# Nanobody substitutions against a bacterial plasmid stabilisation system protein

The nanobody covers a surface of this bacterial plasmid stabilisation system protein where the N-terminal strand runs beside a helical region. The strand offers backbone hydrogen bonding groups, and the helices present a mix of nonpolar and charged side chains.

Target sequence: MYQIRILDEATNELSRLDKTVAKQIAKRITWLAENFDNIRPEPLSANLAGFYKLRVGDYRVVYEVFDTERCLIIHKIGHRREVYR

Starting nanobody: QVQLQESGGGLVQPGSSLRLSCAASGFDFSKSFMHWVRQAPGKGPEWVSIIGIEDLFINYATSVKGRFSISRDNPSKTLYLQMNSLRPEDSAVYYCARDNRGAMFGNPSLSNLDYRGQGTQVTVSS

The two are predicted to dock like this:
Amino acid sequence: MYQIRILDEATNELSRLDKTVAKQIAKRITWLAENFDNIRPEPLSANLAGFYKLRVGDYRVVYEVFDTERCLIIHKIGHRREVYR
Amino acid sequence: QVQLQESGGGLVQPGSSLRLSCAASGFDFSKSFMHWVRQAPGKGPEWVSIIGIEDLFINYATSVKGRFSISRDNPSKTLYLQMNSLRPEDSAVYYCARDNRGAMFGNPSLSNLDYRGQGTQVTVSS
Repeated sequence: MYQIRILDEATNELSRLDKTVAKQIAKRITWLAENFDNIRPEPLSANLAGFYKLRVGDYRVVYEVFDTERCLIIHKIGHRREVYR
Repeated sequence: QVQLQESGGGLVQPGSSLRLSCAASGFDFSKSFMHWVRQAPGKGPEWVSIIGIEDLFINYATSVKGRFSISRDNPSKTLYLQMNSLRPEDSAVYYCARDNRGAMFGNPSLSNLDYRGQGTQVTVSS
């Protein structure tokens, strides 16, 4: 099971979202940490090597993986049209 | 200046319920991830539950899942643990703790948690 660290920017973004959306995203992040050993992470893009994405409806969670520390660092949360900018 | 004060423990029979409270002050409670941790005599500390901001990121140790419920009331700066269907193995001193290093989830390091209270004793007698 992986540990999660949520950076301040991602925490603030999550607190600004509609409550129903924020709950769905939080559940998906929890699921990611619990199941990461059995997941094939989806790379963010060729231009942002080292970063991965988790899809939650129209939203994306951008995270980084530190396998040695067994830690996922949540960098950004936002709508798919805005989060990569 | 950080203060945490646990209360609500007691001596109960198996199958009983208790609600623990943790009064917090000296920090921005509404922006903090909060934990419950318990320690039985002669044993190391055992993580019990976490609650994050906006009542998000709620999770439980496998041993208490389905029986315990964590909640918070940000206006009163109070953390709660509702414990149902109590068993003798739930007997311990219960502590609340602030997460000093951001949100930790899944396999939290107990050494990174901020403990300030004396804890509250829960004893479930057979």

Nothing here is measured in a lab: the structures are predicted, and each effect is judged from the computed interface. Numbering is sequential along each chain, not by an antibody scheme. Every substitution is in the binder, and each design is built on and compared with the working design, the best so far. Substitutions carry forward only where stated.

## F57→Y/N107→H

In CDR2, F57 sits among target I6, L14, A26 and I29, while N107 in CDR3 makes a backbone hydrogen bond to target Q3. Substituting tyrosine and histidine is predicted to impair binding. The complex is too uncertain to read new contacts from, but a hydroxyl may suit that nonpolar pocket poorly.

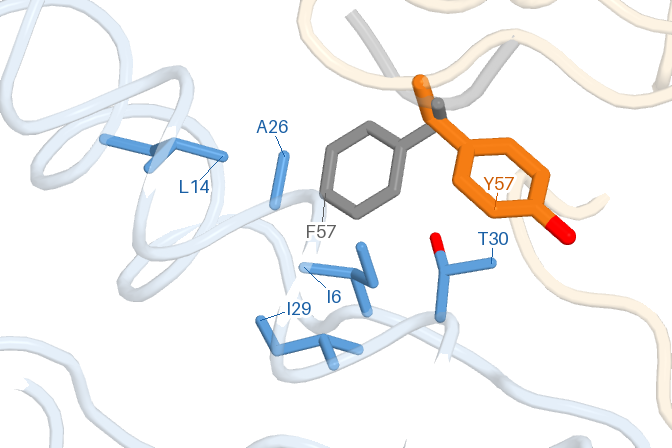
F57→Y overlaid on the earlier pose, with the old side chain gray, the new one orange and target I6, L14, A26, I29 and T30 blue. In every panel, a dashed line is a polar contact in that particular model; the discussion ignores those that don't recur across predictions.

## M104→E/P108→D

Two acids enter CDR3, replacing M104, which rests against target Q3, and P108, which grazes it. The modelled interface deteriorates. No reliable placement emerges; either the added charge or the loss of proline's rigidity could be responsible.

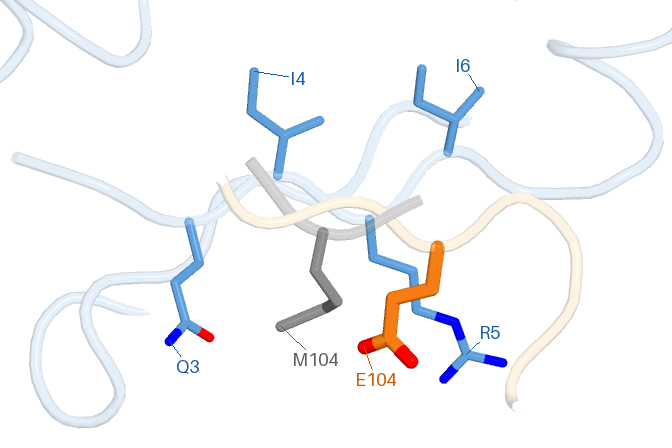
M104→E overlaid on the earlier pose, beside target Q3, I4, R5 and I6.

## N107→E

Glutamate alone replaces N107, the backbone hydrogen bond partner of target Q3. Predicted binding is essentially unchanged, so asparagine stays. E107 keeps the bond, which plausibly depends little on the side chain.

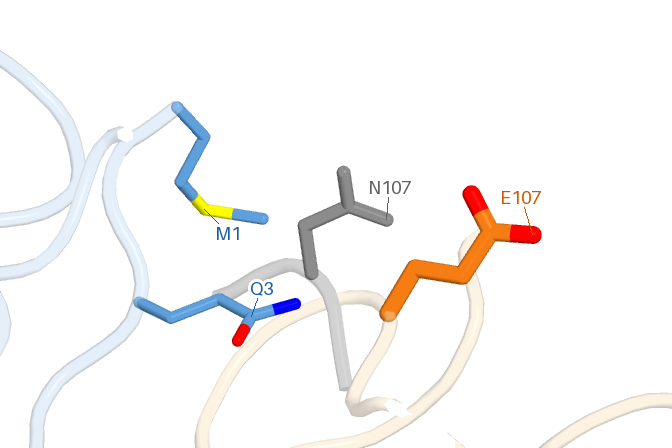
N107→E beside target M1 and Q3.

## I53→L/N107→R

I53 in CDR2, which touches target T11, becomes leucine, and N107, bonded to target Q3, becomes arginine. This design scores above the start and becomes the working design.

Both residues keep their partners. Elsewhere, binder D55 gains a salt bridge to target K23, A103 pairs its backbone with that of target I6, and M104 reaches target R5. The loops may be seated better, though neither substitution can take the credit alone.

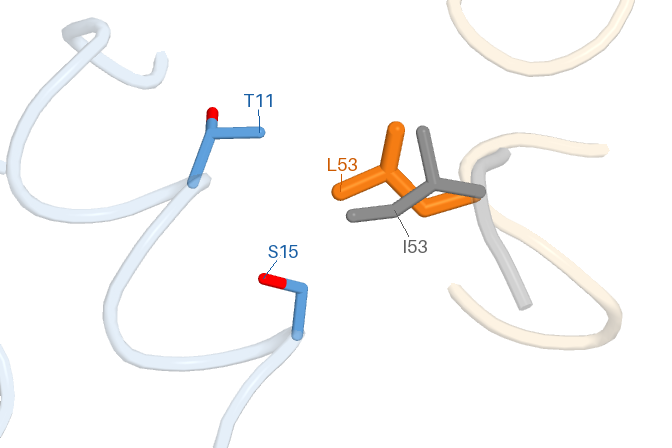
I53→L beside target T11 and S15.

## L56→N/S109→T

L56 lies against target A22, K23 and A26, while S109 only brushes target Q3. With asparagine and threonine in their places, the modelled interaction gets weaker. The binder's position is uncertain, but a polar amide is probably a poor cover for this helical patch.

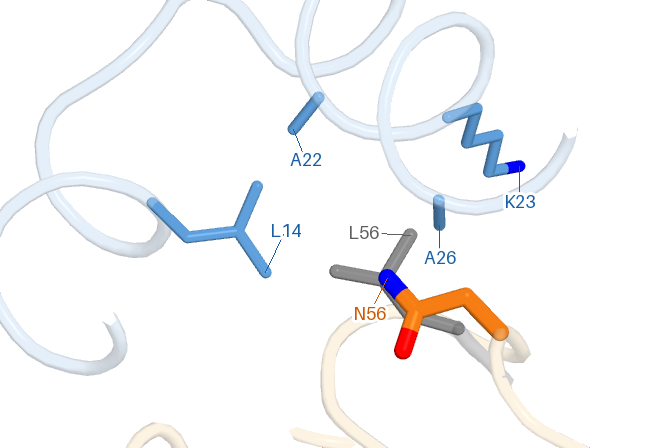
L56→N beside target L14, A22, K23 and A26.

## F57→V

Valine replaces the F57 ring nestled among target I6, L14, A26 and I29. The result is a large predicted loss. There is no dependable pose to inspect, though valine is likely too short to fill the pocket.

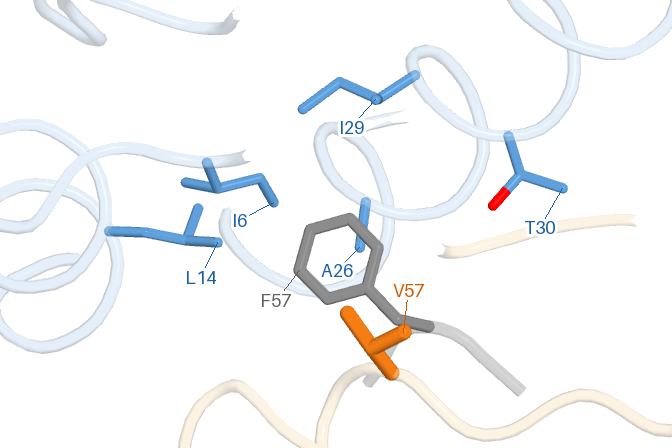
F57→V among target I6, L14, A26, I29 and T30.

## F57→Y

Tyrosine now comes alone, adding a hydroxyl to the ring in that same pocket. The design scores far below the working design and cannot be placed reliably. Aromatic character seems insufficient: the hydroxyl may crowd the pocket or be buried without a partner.

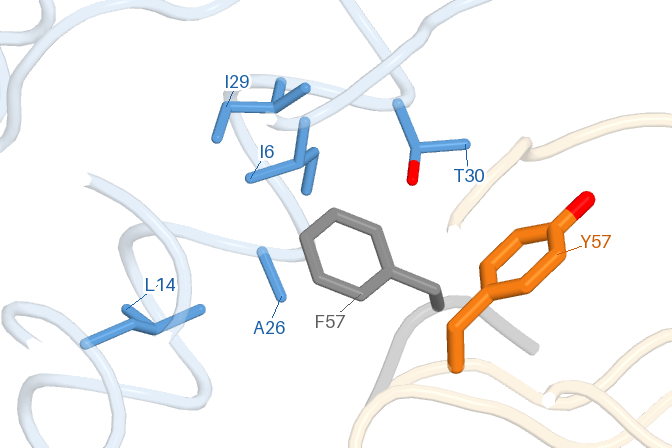
F57→Y among target I6, L14, A26, I29 and T30.

## F57→L/R107→G

Leucine takes over from F57 in the pocket, and glycine replaces R107, which bonds to target Q3. The modelled interface deteriorates sharply, leaving the new contacts unknown. Leucine may lack the flat bulk of the ring, and glycine may loosen CDR3; the pair does not separate these effects.

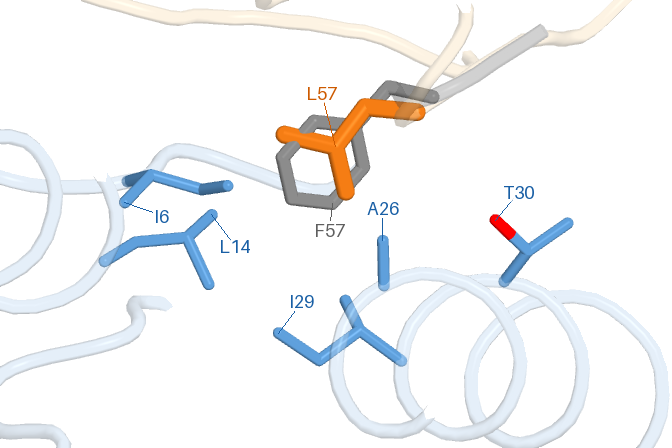
F57→L among target I6, L14, A26, I29 and T30.

## F105→Q

F105 pairs its backbone with target I4 and leans on both I4 and T30. Glutamine here is predicted to impair binding severely, and no trustworthy complex results. Since glutamine has the same backbone groups, the missing hydrophobic ring is the likely cause.

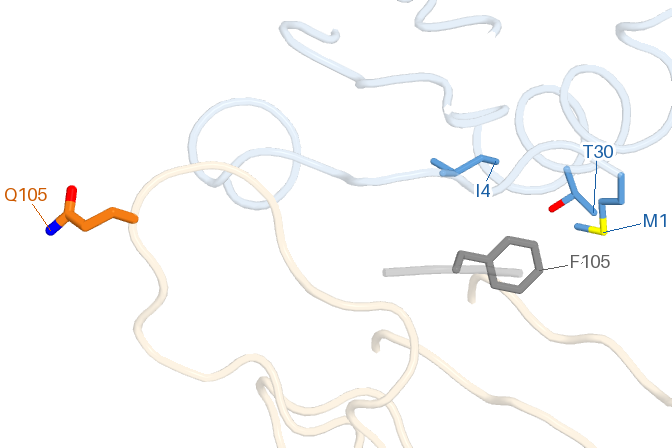
F105→Q overlaid on the earlier pose, beside target M1, I4 and T30.

## R101→H

Histidine replaces R101, a CDR3 residue in only faint contact with target Q3. The modelled interaction weakens. H101 settles against target R5, but binder N59 loses its hydrogen bond to target E34, A103 its backbone bond to target I6, and M104 its contact with target I4. This suggests that a seemingly peripheral residue helps position the loop.

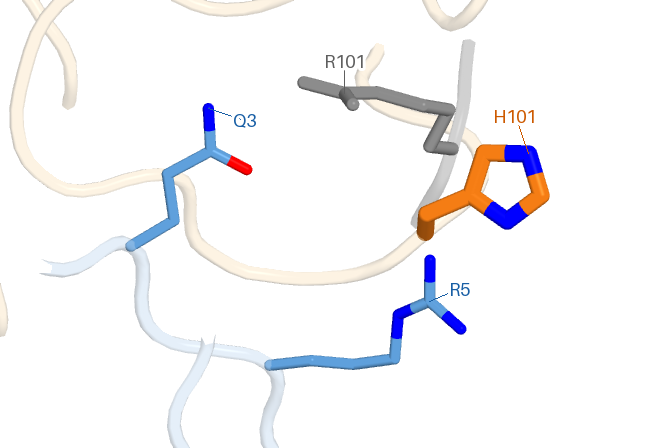
R101→H beside target Q3 and R5.

## M104→K

M104, now lying across target Q3, I4 and R5, becomes lysine. A large predicted loss follows. The geometry is unresolved, but a positive charge near target R5 could be unfavorable. Glutamate also appears here in a losing pair, so the site may simply prefer an uncharged chain.

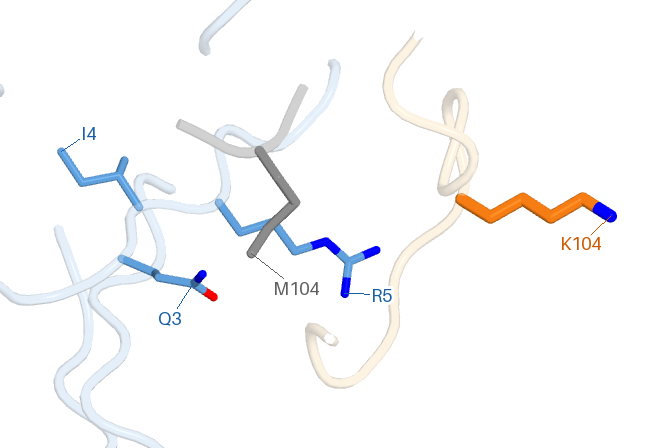
M104→K overlaid on the earlier pose, beside target Q3, I4 and R5.

## E54→D/F105→I

Aspartate shortens E54, which forms a salt bridge with target K19, and isoleucine replaces F105 against target I4 and T30. The pair scores below the working design.

D54 hardly reaches K19. I105 touches target M1, I4, T30 and A33 but lacks the backbone bond to I4, and binder N59 loses its bond to target E34. The extra nonpolar contacts apparently do not repay the lost polar ones.

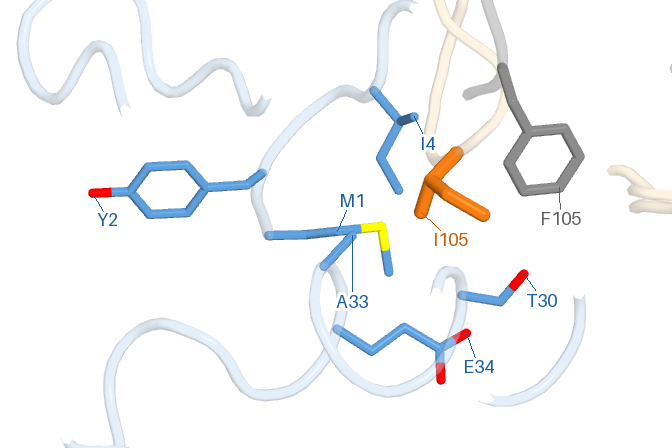
F105→I with the old binder overlaid on the new pose, beside target M1, Y2, I4, T30, A33 and E34.

## S32→A/A103→G

S32 in CDR1 has no consistent target contact, whereas A103 touches target I6 and pairs with its backbone. Changing them to alanine and glycine is predicted to improve binding greatly, and both join the working design.

A32 still has no steady partner, and G103 keeps only the backbone bond. Binder G102 gains a backbone hydrogen bond to target R5 and M104 reaches target C71, while L56 leaves target A26. Glycine may let the loop follow the strand more closely, or A32 may act indirectly.

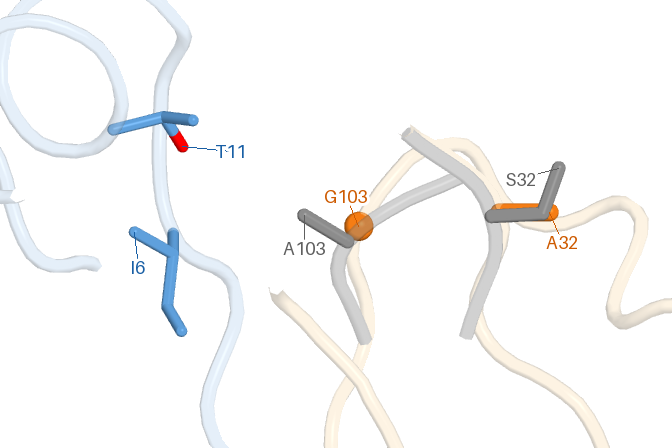
A103→G and S32→A with target I6 and T11.

## L53→H/R107→K

L53, against target T11, becomes histidine, and R107, bonded to target Q3, becomes lysine. The modelled interaction gets much weaker.

H53 still touches T11, but K107 only skims Q3. Although binder L56 regains target A26, the salt bridges from E54 to target K19 and from D55 to target K19 and K23 disappear. Histidine may displace its acidic neighbors, though the lost bond at 107 could also matter.

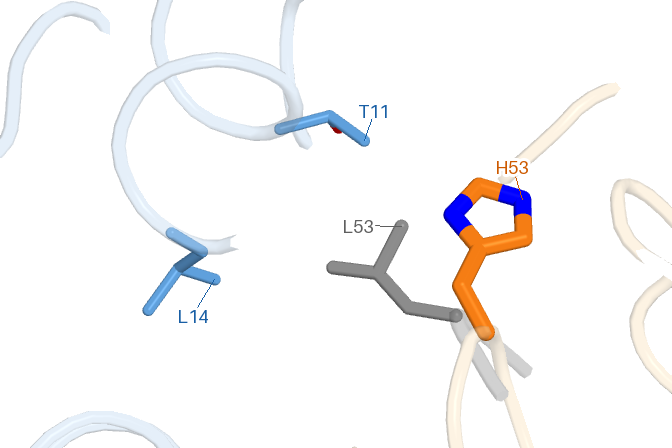
L53→H beside target T11 and L14.

## M104→F/R107→G

Phenylalanine replaces M104, which contacts target Q3, R5 and C71, and glycine replaces R107 at target Q3. This design scores far below the working design, with no settled binding geometry. The ring may be too bulky, but R107→G occurs in another heavily losing pair and is also suspect.

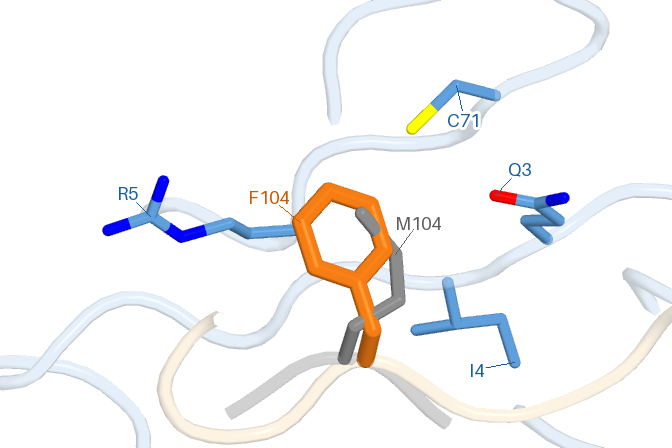
M104→F beside target Q3, I4, R5 and C71.

## G103→S

Serine adds a small side chain to G103, whose backbone pairs with target I6. The modelled interface improves, and S103 is carried forward.

S103 keeps the bond and also rests against I6. Meanwhile, binder R101 and G102 lose hydrogen bonds to target Q3 and R5, respectively, and M104 leaves Q3. The added packing may help, but alanine touches I6 too, so the contacts do not fully explain the gain.

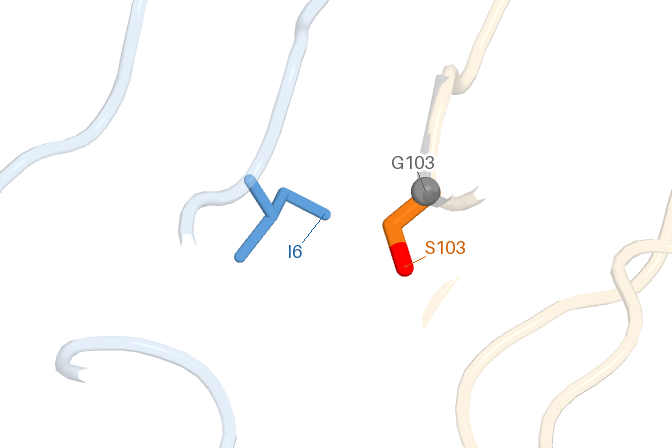
G103→S beside target I6.

## What this target wants from a binder

The best design overall carries S32→A/I53→L/A103→S/N107→R. It scores far above the start, and its interface is confidently predicted.

Final nanobody: QVQLQESGGGLVQPGSSLRLSCAASGFDFSKAFMHWVRQAPGKGPEWVSIIGLEDLFINYATSVKGRFSISRDNPSKTLYLQMNSLRPEDSAVYYCARDNRGSMFGRPSLSNLDYRGQGTQVTVSS

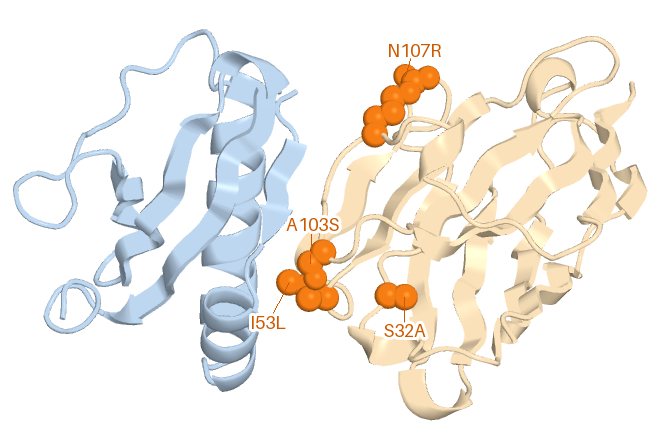
The whole final complex, with the target pale blue, the binder pale orange and side chains that differ from the start as orange spheres.

On the helical side, the predictions favor a CDR2 with hydrophobic anchors and an acidic rim. Binder F57 fills the pocket of target I6, L14, A26 and I29, where both valine and tyrosine bring large predicted losses. L53 and L56 cover adjacent surface, and E54 and D55 pair with target K19 and K23. Polar residues at 53 or 56 and a shorter acid at 54 look unfavorable, although each is tested only in a pair.

Along the strand, the predictions favor a CDR3 that makes backbone hydrogen bonds, from S103 to target I6 and from F105 to target I4. The preferred side chains are small at 103, methionine at 104 and phenylalanine at 105, with arginine retained at 101. Position 107 keeps its bond to target Q3 as asparagine, glutamate or arginine. The models argue against charge at 104, glutamine at 105 and, less certainly, glycine at 107.